# Study guide: a nanobody against an HPt domain-containing protein

Target, HPt domain-containing protein from Gammaproteobacteria: MTNHVDRFQQALTVLAGHGHIKQRLIKAYEDHLDDIDEDELPIAMKQAYADLRQSMHQVTPLNGETPVCASVRKMSPEDACECASHVVVIFGELSRLRDDLAAGLPRSDDDPARVPPFLIKSV

Starting nanobody, the first baseline (both chains numbered sequentially): QVQLVESGGALVQPGGSLRLSCAASGFSGRILSERWYRQAPGKEREWVAGMLRSGKSPSYEDSVKGRFTISRDDARNTVYLQMNSLKPEDTAVYYCNVLTLNIYWGQGTQVTVSS

The two are predicted to dock like this:
Amino acid sequence: MTNHVDRFQQALTVLAGHGHIKQRLIKAYEDHLDDIDEDELPIAMKQAYADLRQSMHQVTPLNGETPVCASVRKMSPEDACECASHVVVIFGELSRLRDDLAAGLPRSDDDPARVPPFLIKSV
Amino acid sequence: QVQLVESGGALVQPGGSLRLSCAASGFSGRILSERWYRQAPGKEREWVAGMLRSGKSPSYEDSVKGRFTISRDDARNTVYLQMNSLKPEDTAVYYCNVLTLNIYWGQGTQVTVSS
């Protein structure tokens, strides 16, 4: 298991800090997320990350600025918050999967109570 | 309770067209994106198309660009996948996927492209 969950946690720590949302998003992404190999992510999160990466690189930089800075500069505040929400959802899924693997529990979407099967083994 | 119900899968000849639908209900949070995935026999599930809820440009996997179109009808809470110029390699179970702060999957609809 890679430690990509730790990268998303670090990015969230920056996003939870102070300052304007766009400044926090640029720093969180550039410092922690920009070089993740999306093939190392679970299938649903691979595309969430790809969507995030596309948003963060959609504007061609000028005058030596980074692509991330150029792209976030052009976002509405709502777009920046949506990007931050992608970081949240990816962190949540990676955290759940790491906890399930550490506990030796299978991941199941058929269990609406979300009780890991390991907790029911005494049955 | 969140429900995603796919429909529209069928047997079709190469070069044909199908429109898949995904009716969504019961969401209590903000939807971030709607997506379509597919899984062919013996292969891993793969992303096909998606659109962000903000109404930004849709995105597509390279092999379906120009042939498939994702769209959304907000009044009906339904996401569509229009599939044109179908090829045998498009044969798969197609899954609707909705991303909020949680991940929701439909049960899938079978598309078979065969002469």

Every structure and binding outcome below is a computer prediction, not a laboratory measurement.

## Leu52Lys and Ser59Thr

Problem: The mutant carries two CDR2 mutations. In the baseline, binder Leu52 packs against target Asp51, while binder Ser59 has no steady contact. Is predicted binding preserved, improved or reduced?

Solution: Preserved, by prediction; the baseline stays as it was. Lys52 still lies against Asp51 and gains a hydrogen bond to target Ser55, while Thr59 remains without a steady partner. A positive side chain plausibly suits acidic Asp51, but here it brings no overall gain.

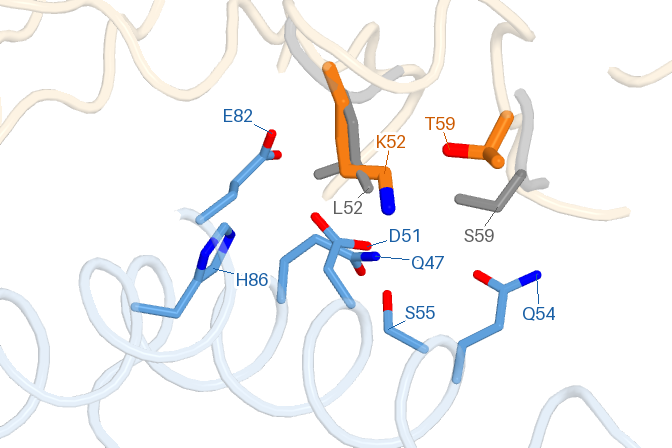
Close-up of Leu52Lys and Ser59Thr, old side chains gray, new ones orange and target residues blue, including Asp51, Ser55 and Glu82. The close-ups each come from a single predicted structure, whose polar contacts are dashed; only those that persist from model to model count as bonds in the text.

## Lys56Gly and Thr100Ser

Problem: Binder Lys56, in CDR2, makes only slight contact with target Asp79, and binder Thr100, in CDR3, only grazes target Val89. Is this double mutant predicted to improve on the baseline?

Solution: No, it's a large step backward in the predictions, and the baseline is kept. The model finds no reliable placement on the target, so there are no new contacts to interpret. Glycine removes a positive charge near acidic Asp79, which may matter, but the two mutations are not separated.

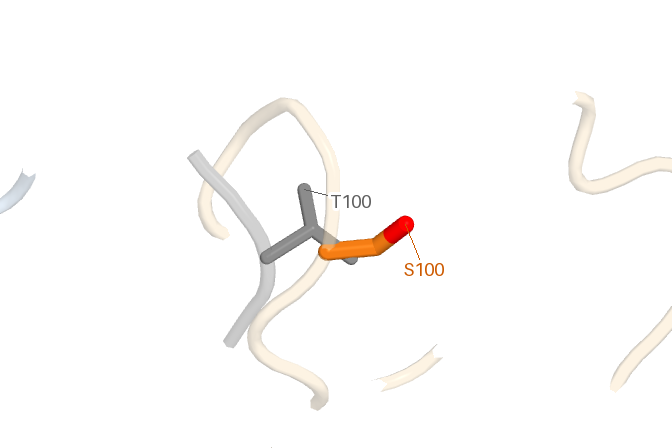
Close-up of Thr100Ser, with the mutant laid onto the earlier design's pose and no target residue close enough to be drawn.

## Ser59Phe and Leu99Asp

Problem: Binder Ser59 has no steady contact in the baseline. Binder Leu99, in CDR3, packs against target Val89. Determine whether predicted binding rises when both are mutated.

Solution: No, it falls a long way in the predictions, and the baseline stands. The computed complex is too uncertain to give dependable contacts. A likely contributor is Asp99, which puts a charge where a greasy side chain had met a greasy valine; Phe59 could also play a part.

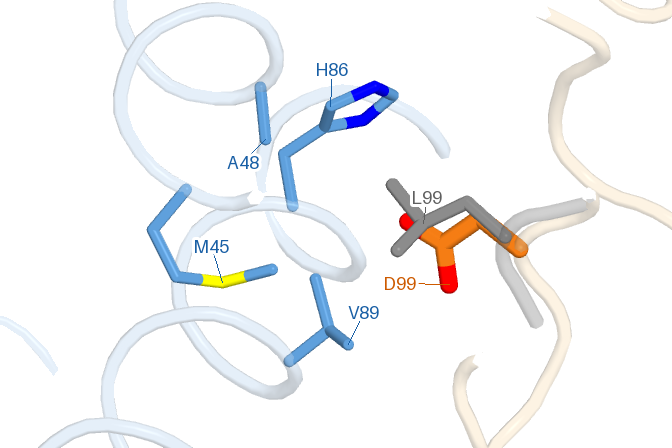
Close-up of Leu99Asp, with the mutant laid onto the earlier design's pose beside target Met45, Ala48, His86 and Val89.

## Leu52Arg, Ser54Leu and Pro58Thr

Problem: All three mutations fall in CDR2. Baseline Leu52 packs on target Asp51, Ser54 hydrogen-bonds to target Glu82, and Pro58 has no steady contact. Is this a gain-of-affinity combination, as far as the model can tell?

Solution: Yes, predicted affinity improves, and this mutant becomes the baseline. Arg52 keeps its contact with Asp51, hydrogen-bonds to Ser55 and forms a salt bridge with Glu82. Leu54 packs against target Glu78, Asp79 and Glu82, while Thr58 stays idle. Arginine's positive charge suits this acidic patch, but the gain belongs to the combination: no mutant here isolates one change.

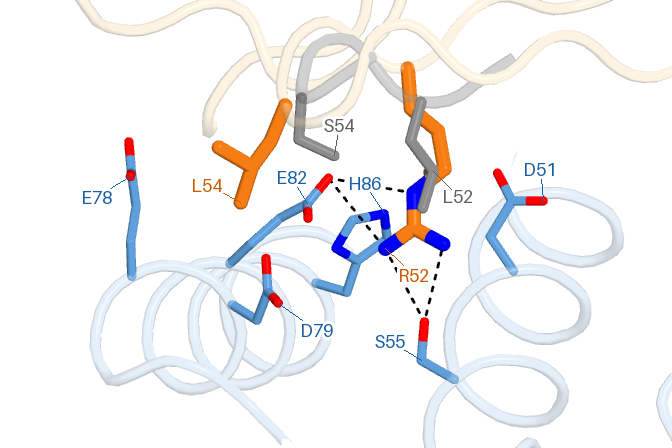
Close-up of Leu52Arg and Ser54Leu beside target Asp51, Ser55, Glu78, Asp79 and Glu82.

## Leu32Lys, Leu54Phe and Leu101Ile

Problem: In the new baseline, binder Leu32 of CDR1 packs on target Ser85 and His86, Leu54 packs on Glu78, Asp79 and Glu82, and CDR3 Leu101 packs on Val88. What happens to predicted binding when all three change?

Solution: It is much reduced in the predictions, so the baseline does not move. No trustworthy binding pose emerges. Lys32 replaces a greasy side chain with a charged one, and Phe54 is bulkier than leucine; either could disturb the fit, but the result cannot be assigned to one mutation.

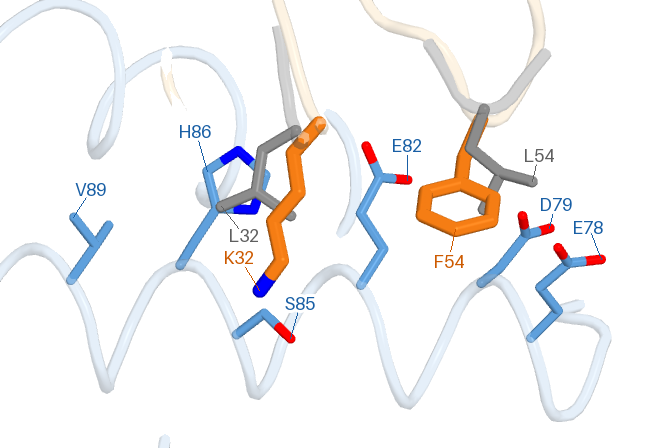
Close-up of Leu32Lys and Leu54Phe, with the mutant laid onto the earlier design's pose beside target Glu78, Glu82, Ser85 and His86.

## Arg52Trp and Leu101Glu

Problem: Baseline Arg52 packs on target Asp51, hydrogen-bonds to Ser55 and pairs with Glu82. Leu101 packs on target Val88. Is the double mutant a predicted improvement over the baseline?

Solution: No, it's a severe step backward by prediction, and the baseline is retained. The model cannot settle the complex with confidence. Trp52 lacks the positive charge that had faced Asp51 and Glu82, and Glu101 puts a negative charge where leucine met valine. Both are plausible liabilities, tested only together.

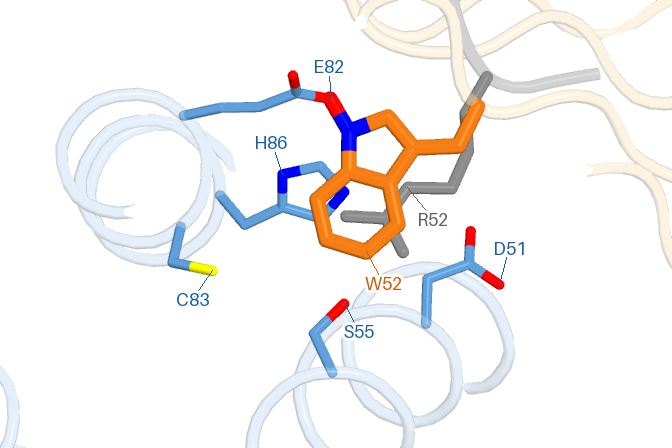
Close-up of Arg52Trp beside target Asp51, Ser55, Glu82, Cys83 and His86.

## Leu32Phe, Leu99Met and Leu101Lys

Problem: Three leucines of the binder change at once. In the baseline, Leu32 touches target Ser85 and His86, Leu99 touches Val89, and Leu101 touches Val88. Does predicted binding rise?

Solution: No, it stays flat in the predictions, and the baseline is unchanged. The pose shifts. Phe32 packs on Glu82, Ser85, His86 and Val89; Met99 reaches Ala48, His86 and Val89; Lys101 only brushes Val89. Arg30 gains a salt bridge with Glu82, but Arg52 loses its own. These gains and losses may roughly cancel.

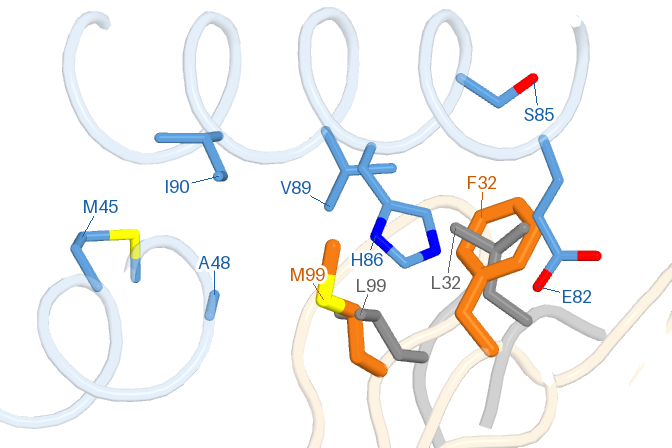
Close-up of Leu32Phe and Leu99Met beside target Ala48, Glu82, Ser85, His86 and Val89.

## Leu32Tyr, Leu54Ile and Leu101Val

Problem: The same baseline leucines at 32 and 101 change again, this time with Leu54, which packs on target Glu78, Asp79 and Glu82. Is this mutant expected to gain affinity?

Solution: No, predicted affinity drops sharply, and the baseline remains. The modelled complex is not reliable enough to show what the new residues do. All three substitutions alter side-chain shape, and Tyr32 adds a polar hydroxyl, but the contacts do not reveal which change is responsible.

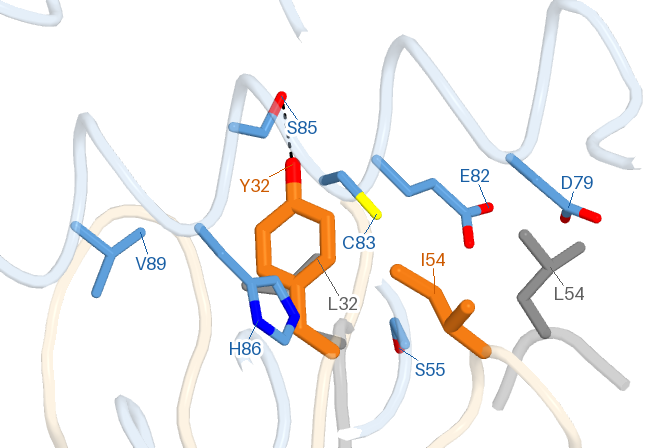
Close-up of Leu32Tyr and Leu54Ile beside target Asp79, Glu82, Ser85, His86 and Val89.

## Arg30Lys, Arg35Tyr and Ser59Asp

Problem: Baseline Arg30 lightly touches target Cys81 and Ser85. The Arg35 side chain hydrogen-bonds to the backbone of target Ala44, and Ser59 grazes target Gln47. Does the triple mutant preserve, improve or reduce predicted binding?

Solution: Reduced, according to the predictions, so the baseline carries on. Lys30 forms a salt bridge with Glu82, and Tyr35 packs on Gln47 and Asp51 with a hydrogen bond to Asp51. Asp59 merely grazes Gln54, and Leu32 loses His86. Lost packing at His86 may contribute, although the new contacts look favorable and do not fully explain the decline.

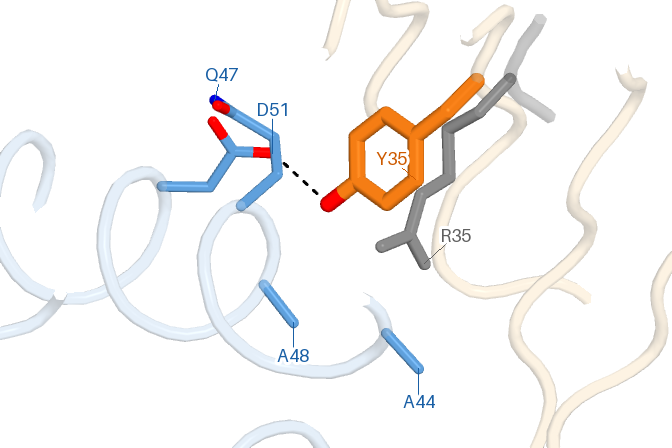
Close-up of Arg35Tyr beside target Ala44, Gln47, Ala48 and Asp51.

## Leu54Ser, Thr100Ser and Ile103Leu

Problem: Baseline Leu54 packs on target Glu78, Asp79 and Glu82; Thr100 grazes Val89; and CDR3 Ile103 packs on Ala44, Met45 and Glu93. Is this mutant a predicted improvement?

Solution: No, it's far behind the baseline by prediction and is set aside. Ser54 has no steady contact, Ser100 still grazes Val89, and Leu103 keeps Ala44 and Met45 but not Glu93. As the pose shifts, Arg35 loses its bond to Ala44 and Arg52 its salt bridge with Glu82. Serine is probably too small to replace the packing of Leu54, though the shift involves all three mutations.

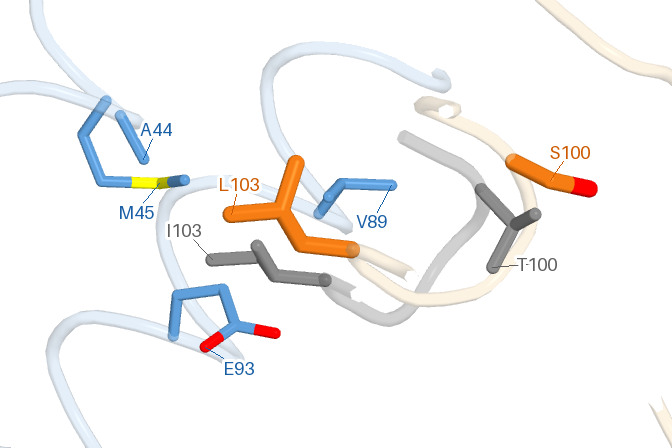
Close-up of Ile103Leu and Thr100Ser beside target Ala44, Met45, Val89 and Glu93.

## Leu99Met, Thr100Ser and Leu101Ile

Problem: Three neighboring CDR3 residues change. In the baseline, Leu99 packs on target Val89, Thr100 touches it lightly, and Leu101 packs on Val88. Determine whether predicted binding rises.

Solution: Yes, it rises in the predictions, and the triple mutant is the new baseline. Met99 packs on Ala48, His86 and Val89, while Ser100 and Ile101 touch Val89 only lightly. The pose shifts: Arg35 trades its bond to the Ala44 backbone for a salt bridge with Asp51 and packing on Gln47 and Ala48, while Arg52 loses its salt bridge with Glu82. Methionine's long, greasy side chain plausibly helps, but the credit is shared.

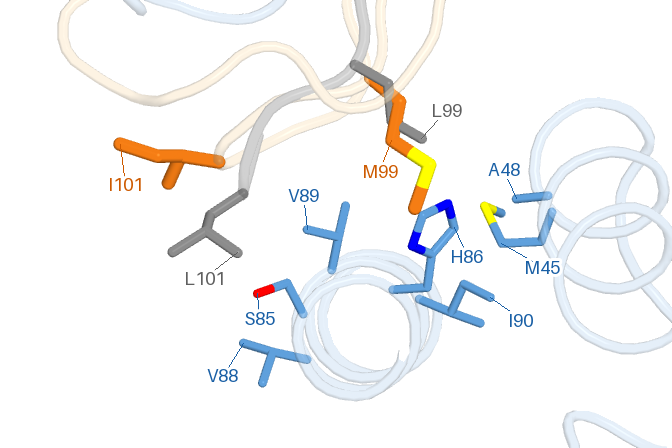
Close-up of Leu99Met and Leu101Ile beside target Ala48, His86, Val88 and Val89.

## Arg53Ser and Asn102Arg

Problem: Baseline Arg53, in CDR2, barely reaches target Glu82, and Asn102, in CDR3, hydrogen-bonds to target Arg96. Is this pair of mutations predicted to gain affinity?

Solution: Yes, predicted affinity improves, and the double mutant becomes the baseline. Ser53 hydrogen-bonds to Glu82. Arg102 packs on Arg96 despite the like charges lying close together. The new bond at Ser53 is a plausible benefit; the contacts do not make clear why Arg102 is accepted.

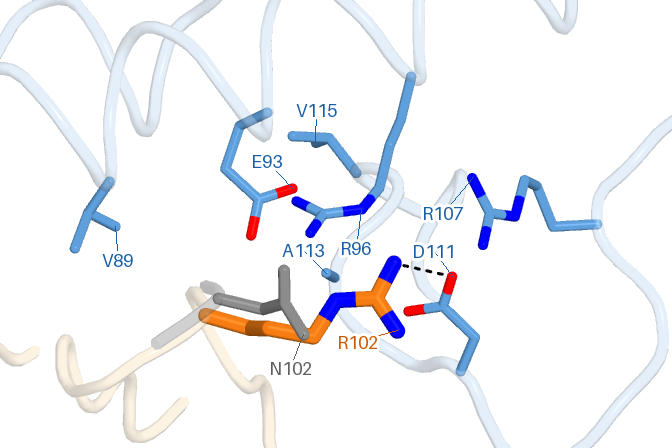
Close-up of Asn102Arg beside target Val89, Glu93, Arg96 and Asp111.

## Leu32Ile and Tyr104Gly

Problem: Leu32 now packs on target Glu82, Ser85 and His86. Tyr104, in CDR3, has no steady contact. Is predicted binding preserved, improved or reduced in this mutant?

Solution: Reduced, the model predicts, and the baseline is kept. Ile32 retains Glu82 and Ser85 but loses His86; Gly104 still touches nothing steadily. Arg52 also loses its contacts with Asp51. Isoleucine's different shape may fit His86 less well, though Gly104 could have an indirect effect.

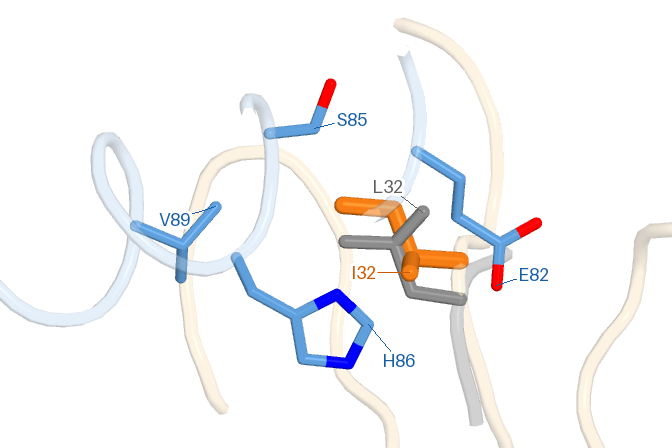
Close-up of Leu32Ile beside target Glu82, Ser85, His86 and Val89.

## Leu32Glu, Arg35Lys and Leu54Phe

Problem: Besides Leu32, this mutant changes Arg35, which packs on target Gln47 and Ala48 and pairs with Asp51, and Leu54, which packs on Asp79 and Glu82 and hydrogen-bonds to Glu82 through its own backbone. Does it improve on the baseline?

Solution: No, it's a drastic step backward by prediction; the baseline holds. Glu32 sits near Glu82, where like charges should repel. Lys35 keeps Gln47 and the Asp51 salt bridge but not Ala48, and Phe54 has no steady contact. The losses at 32 and 54 likely matter, but they arrive together.

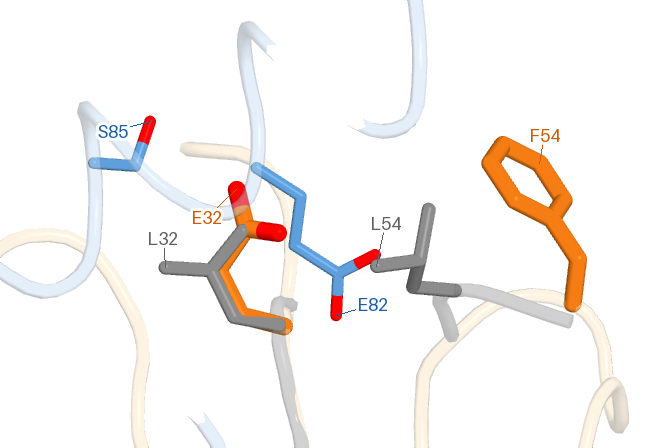
Close-up of Leu54Phe and Leu32Glu, with the old binder laid onto the new pose beside target Glu82 and Ser85.

## Arg35Lys, Asn97Thr and Tyr104Trp

Problem: Baseline Arg35 packs on target Gln47 and Ala48 and pairs with Asp51. In CDR3, Asn97 grazes Ala44 and Tyr104 has no steady contact. Determine whether predicted binding rises.

Solution: No, it stays level in the predictions, so the baseline is not replaced. Lys35 preserves the salt bridge with Asp51 and the contact with Gln47, losing Ala48. Thr97 and Trp104 have no steady contacts. Keeping a positive charge at 35 probably helps explain why so little changes.

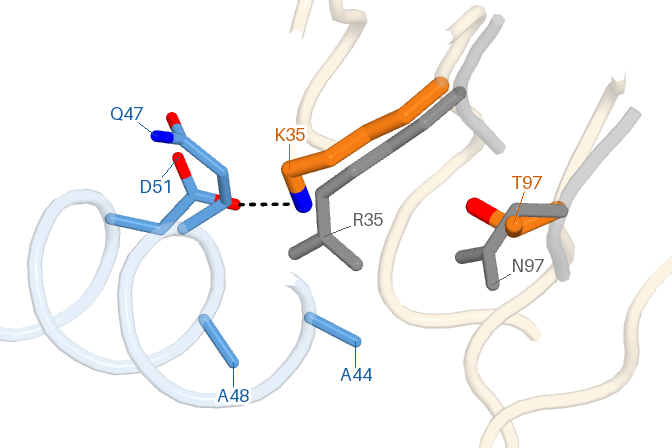
Close-up of Arg35Lys and Asn97Thr beside target Ala44, Gln47, Ala48 and Asp51.

## Leu32Val, Arg102Gly and Tyr104Val

Problem: Baseline Leu32 packs on target Glu82, Ser85 and His86, Arg102 packs on target Arg96, and Tyr104 has no steady partner. Is this a predicted gain-of-affinity mutant?

Solution: No, predicted affinity falls steeply, and the baseline survives. Val32 keeps only Glu82, Gly102 just grazes Val89 and Glu93, and Val104 remains without steady contact. Valine is shorter than leucine and glycine has no side chain to pack, so lost contact surface is a reasonable explanation for the combined result.

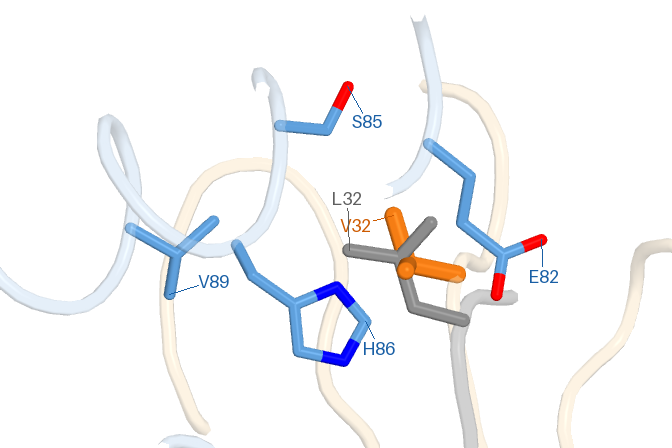
Close-up of Leu32Val beside target Glu82, Ser85, His86 and Val89.

## Arg35Leu, Ser100Leu and Arg102Asn

Problem: Baseline Arg35 pairs with target Asp51 and packs on Gln47 and Ala48; Ser100 skims Val89; Arg102 packs on Arg96. What does the model predict for binding after all three mutations?

Solution: Reduced binding, so the baseline stays in place. Leu35 keeps only Gln47, Leu100 still skims Val89, and Asn102 hydrogen-bonds to Arg96. In the shifted pose, Arg52 gains a salt bridge with Asp51 but loses its bond to Ser55. Uncharged Leu35 cannot replace the original salt bridge, a likely part of the cost.

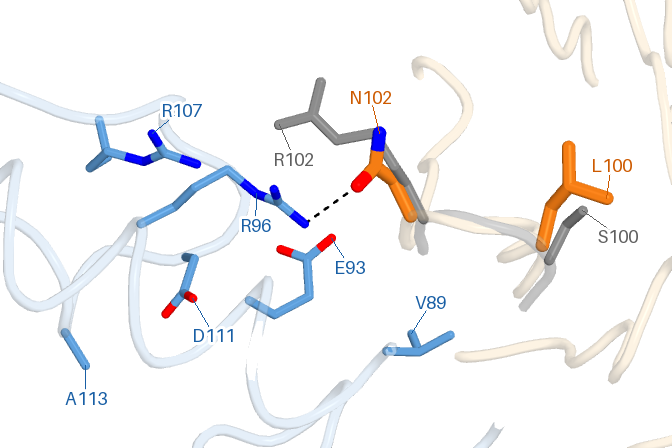
Close-up of Arg102Asn and Ser100Leu beside target Val89, Glu93, Arg96 and Asp111.

## Arg35Glu, Ser53Arg and Arg102Val

Problem: Baseline Arg35 pairs with target Asp51, Ser53 hydrogen-bonds to Glu82, and Arg102 packs on Arg96. Is the triple mutant a predicted improvement?

Solution: No, it's much worse in the predictions, and the baseline is untouched. Glu35 barely meets Gln47, Arg53 barely meets Glu82, and Val102 packs on target Arg114 instead. Reversing the charge at 35, close to acidic Asp51, is a probable problem, though the other two changes also cost contacts.

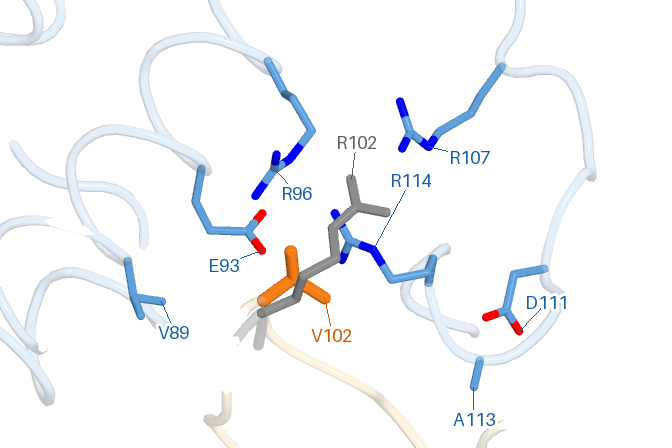
Close-up of Arg102Val beside target Glu93, Arg96, Asp111 and Arg114.

## Ile101Asp and Ile103Asp

Problem: Baseline Ile101 lightly touches target Val89. Ile103 packs on Ala44, Val89 and Glu93, and its backbone hydrogen-bonds to Glu93. Does predicted binding rise when both become aspartate?

Solution: No, it falls heavily in the predictions, leaving the baseline as the final design. Asp101 still only touches Val89. Asp103 keeps the backbone bond and contact with Glu93 and meets Met45, but loses Ala44 and Val89. A negative charge beside Glu93, in place of a greasy side chain, is a likely liability.

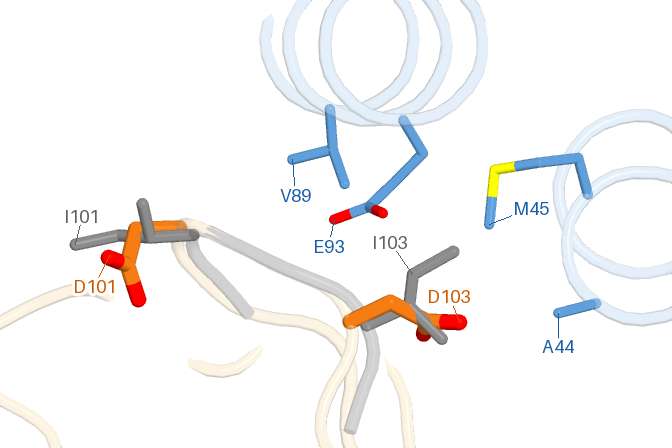
Close-up of Ile103Asp and Ile101Asp beside target Ala44, Met45, Val89 and Glu93.

## The final design

The best design overall is the Arg53Ser and Asn102Arg mutant, which also carries the mutations accepted before it. Its binding is predicted to be far better than that of the starting nanobody, with a confidently modelled interface.

Final nanobody: QVQLVESGGALVQPGGSLRLSCAASGFSGRILSERWYRQAPGKEREWVAGMRSLGKSTSYEDSVKGRFTISRDDARNTVYLQMNSLKPEDTAVYYCNVMSIRIYWGQGTQVTVSS

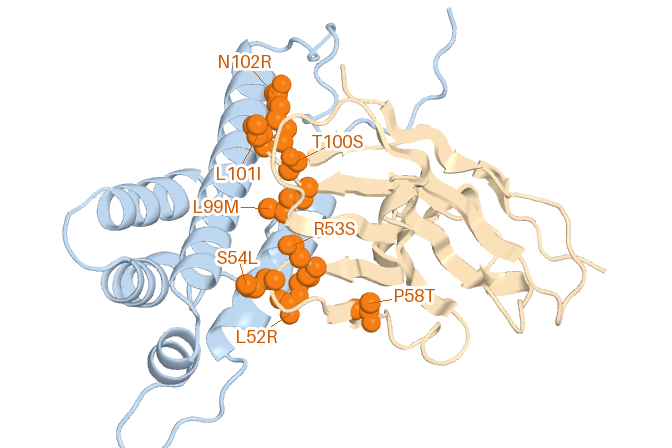
The whole final complex, target pale blue and binder pale orange, with side chains that differ from the start shown as orange spheres.

## What this target wants from a binder

The predictions favor a binder that meets the target's acidic residues with positive or hydrogen-bonding groups and its greasier surface with well-fitted, uncharged side chains. At binder position 52, arginine suits the ground around Asp51, Ser55 and Glu82; lysine is tolerated in the starting design, while tryptophan appears only in a failing pair. Position 35 favors a positive charge near Asp51. Lysine can hold level there, whereas mutants with tyrosine, leucine or glutamate all fare worse.

Leucine is the safest choice at 32, beside Glu82, Ser85 and His86. Phenylalanine appears in a mutant that holds level, but those with lysine, glutamate, tyrosine, valine or isoleucine lose ground. Leucine is also favored at 54, where serine, isoleucine and phenylalanine occur only in much weaker mutants. Serine at 53 offers a hydrogen bond to Glu82.

In CDR3, methionine at 99 packs well around Ala48, His86 and Val89, and isoleucine at 103 anchors the region near Ala44 and Glu93. Aspartate is best avoided at both. Arginine at 102 belongs to the best design, but its closeness to Arg96 leaves the reason open. Positions 100 and 101 touch the target only lightly in the final design, and their substitutions give mixed results.

Most of these mutations were tested in groups, so the lessons about single positions are leanings, not proofs.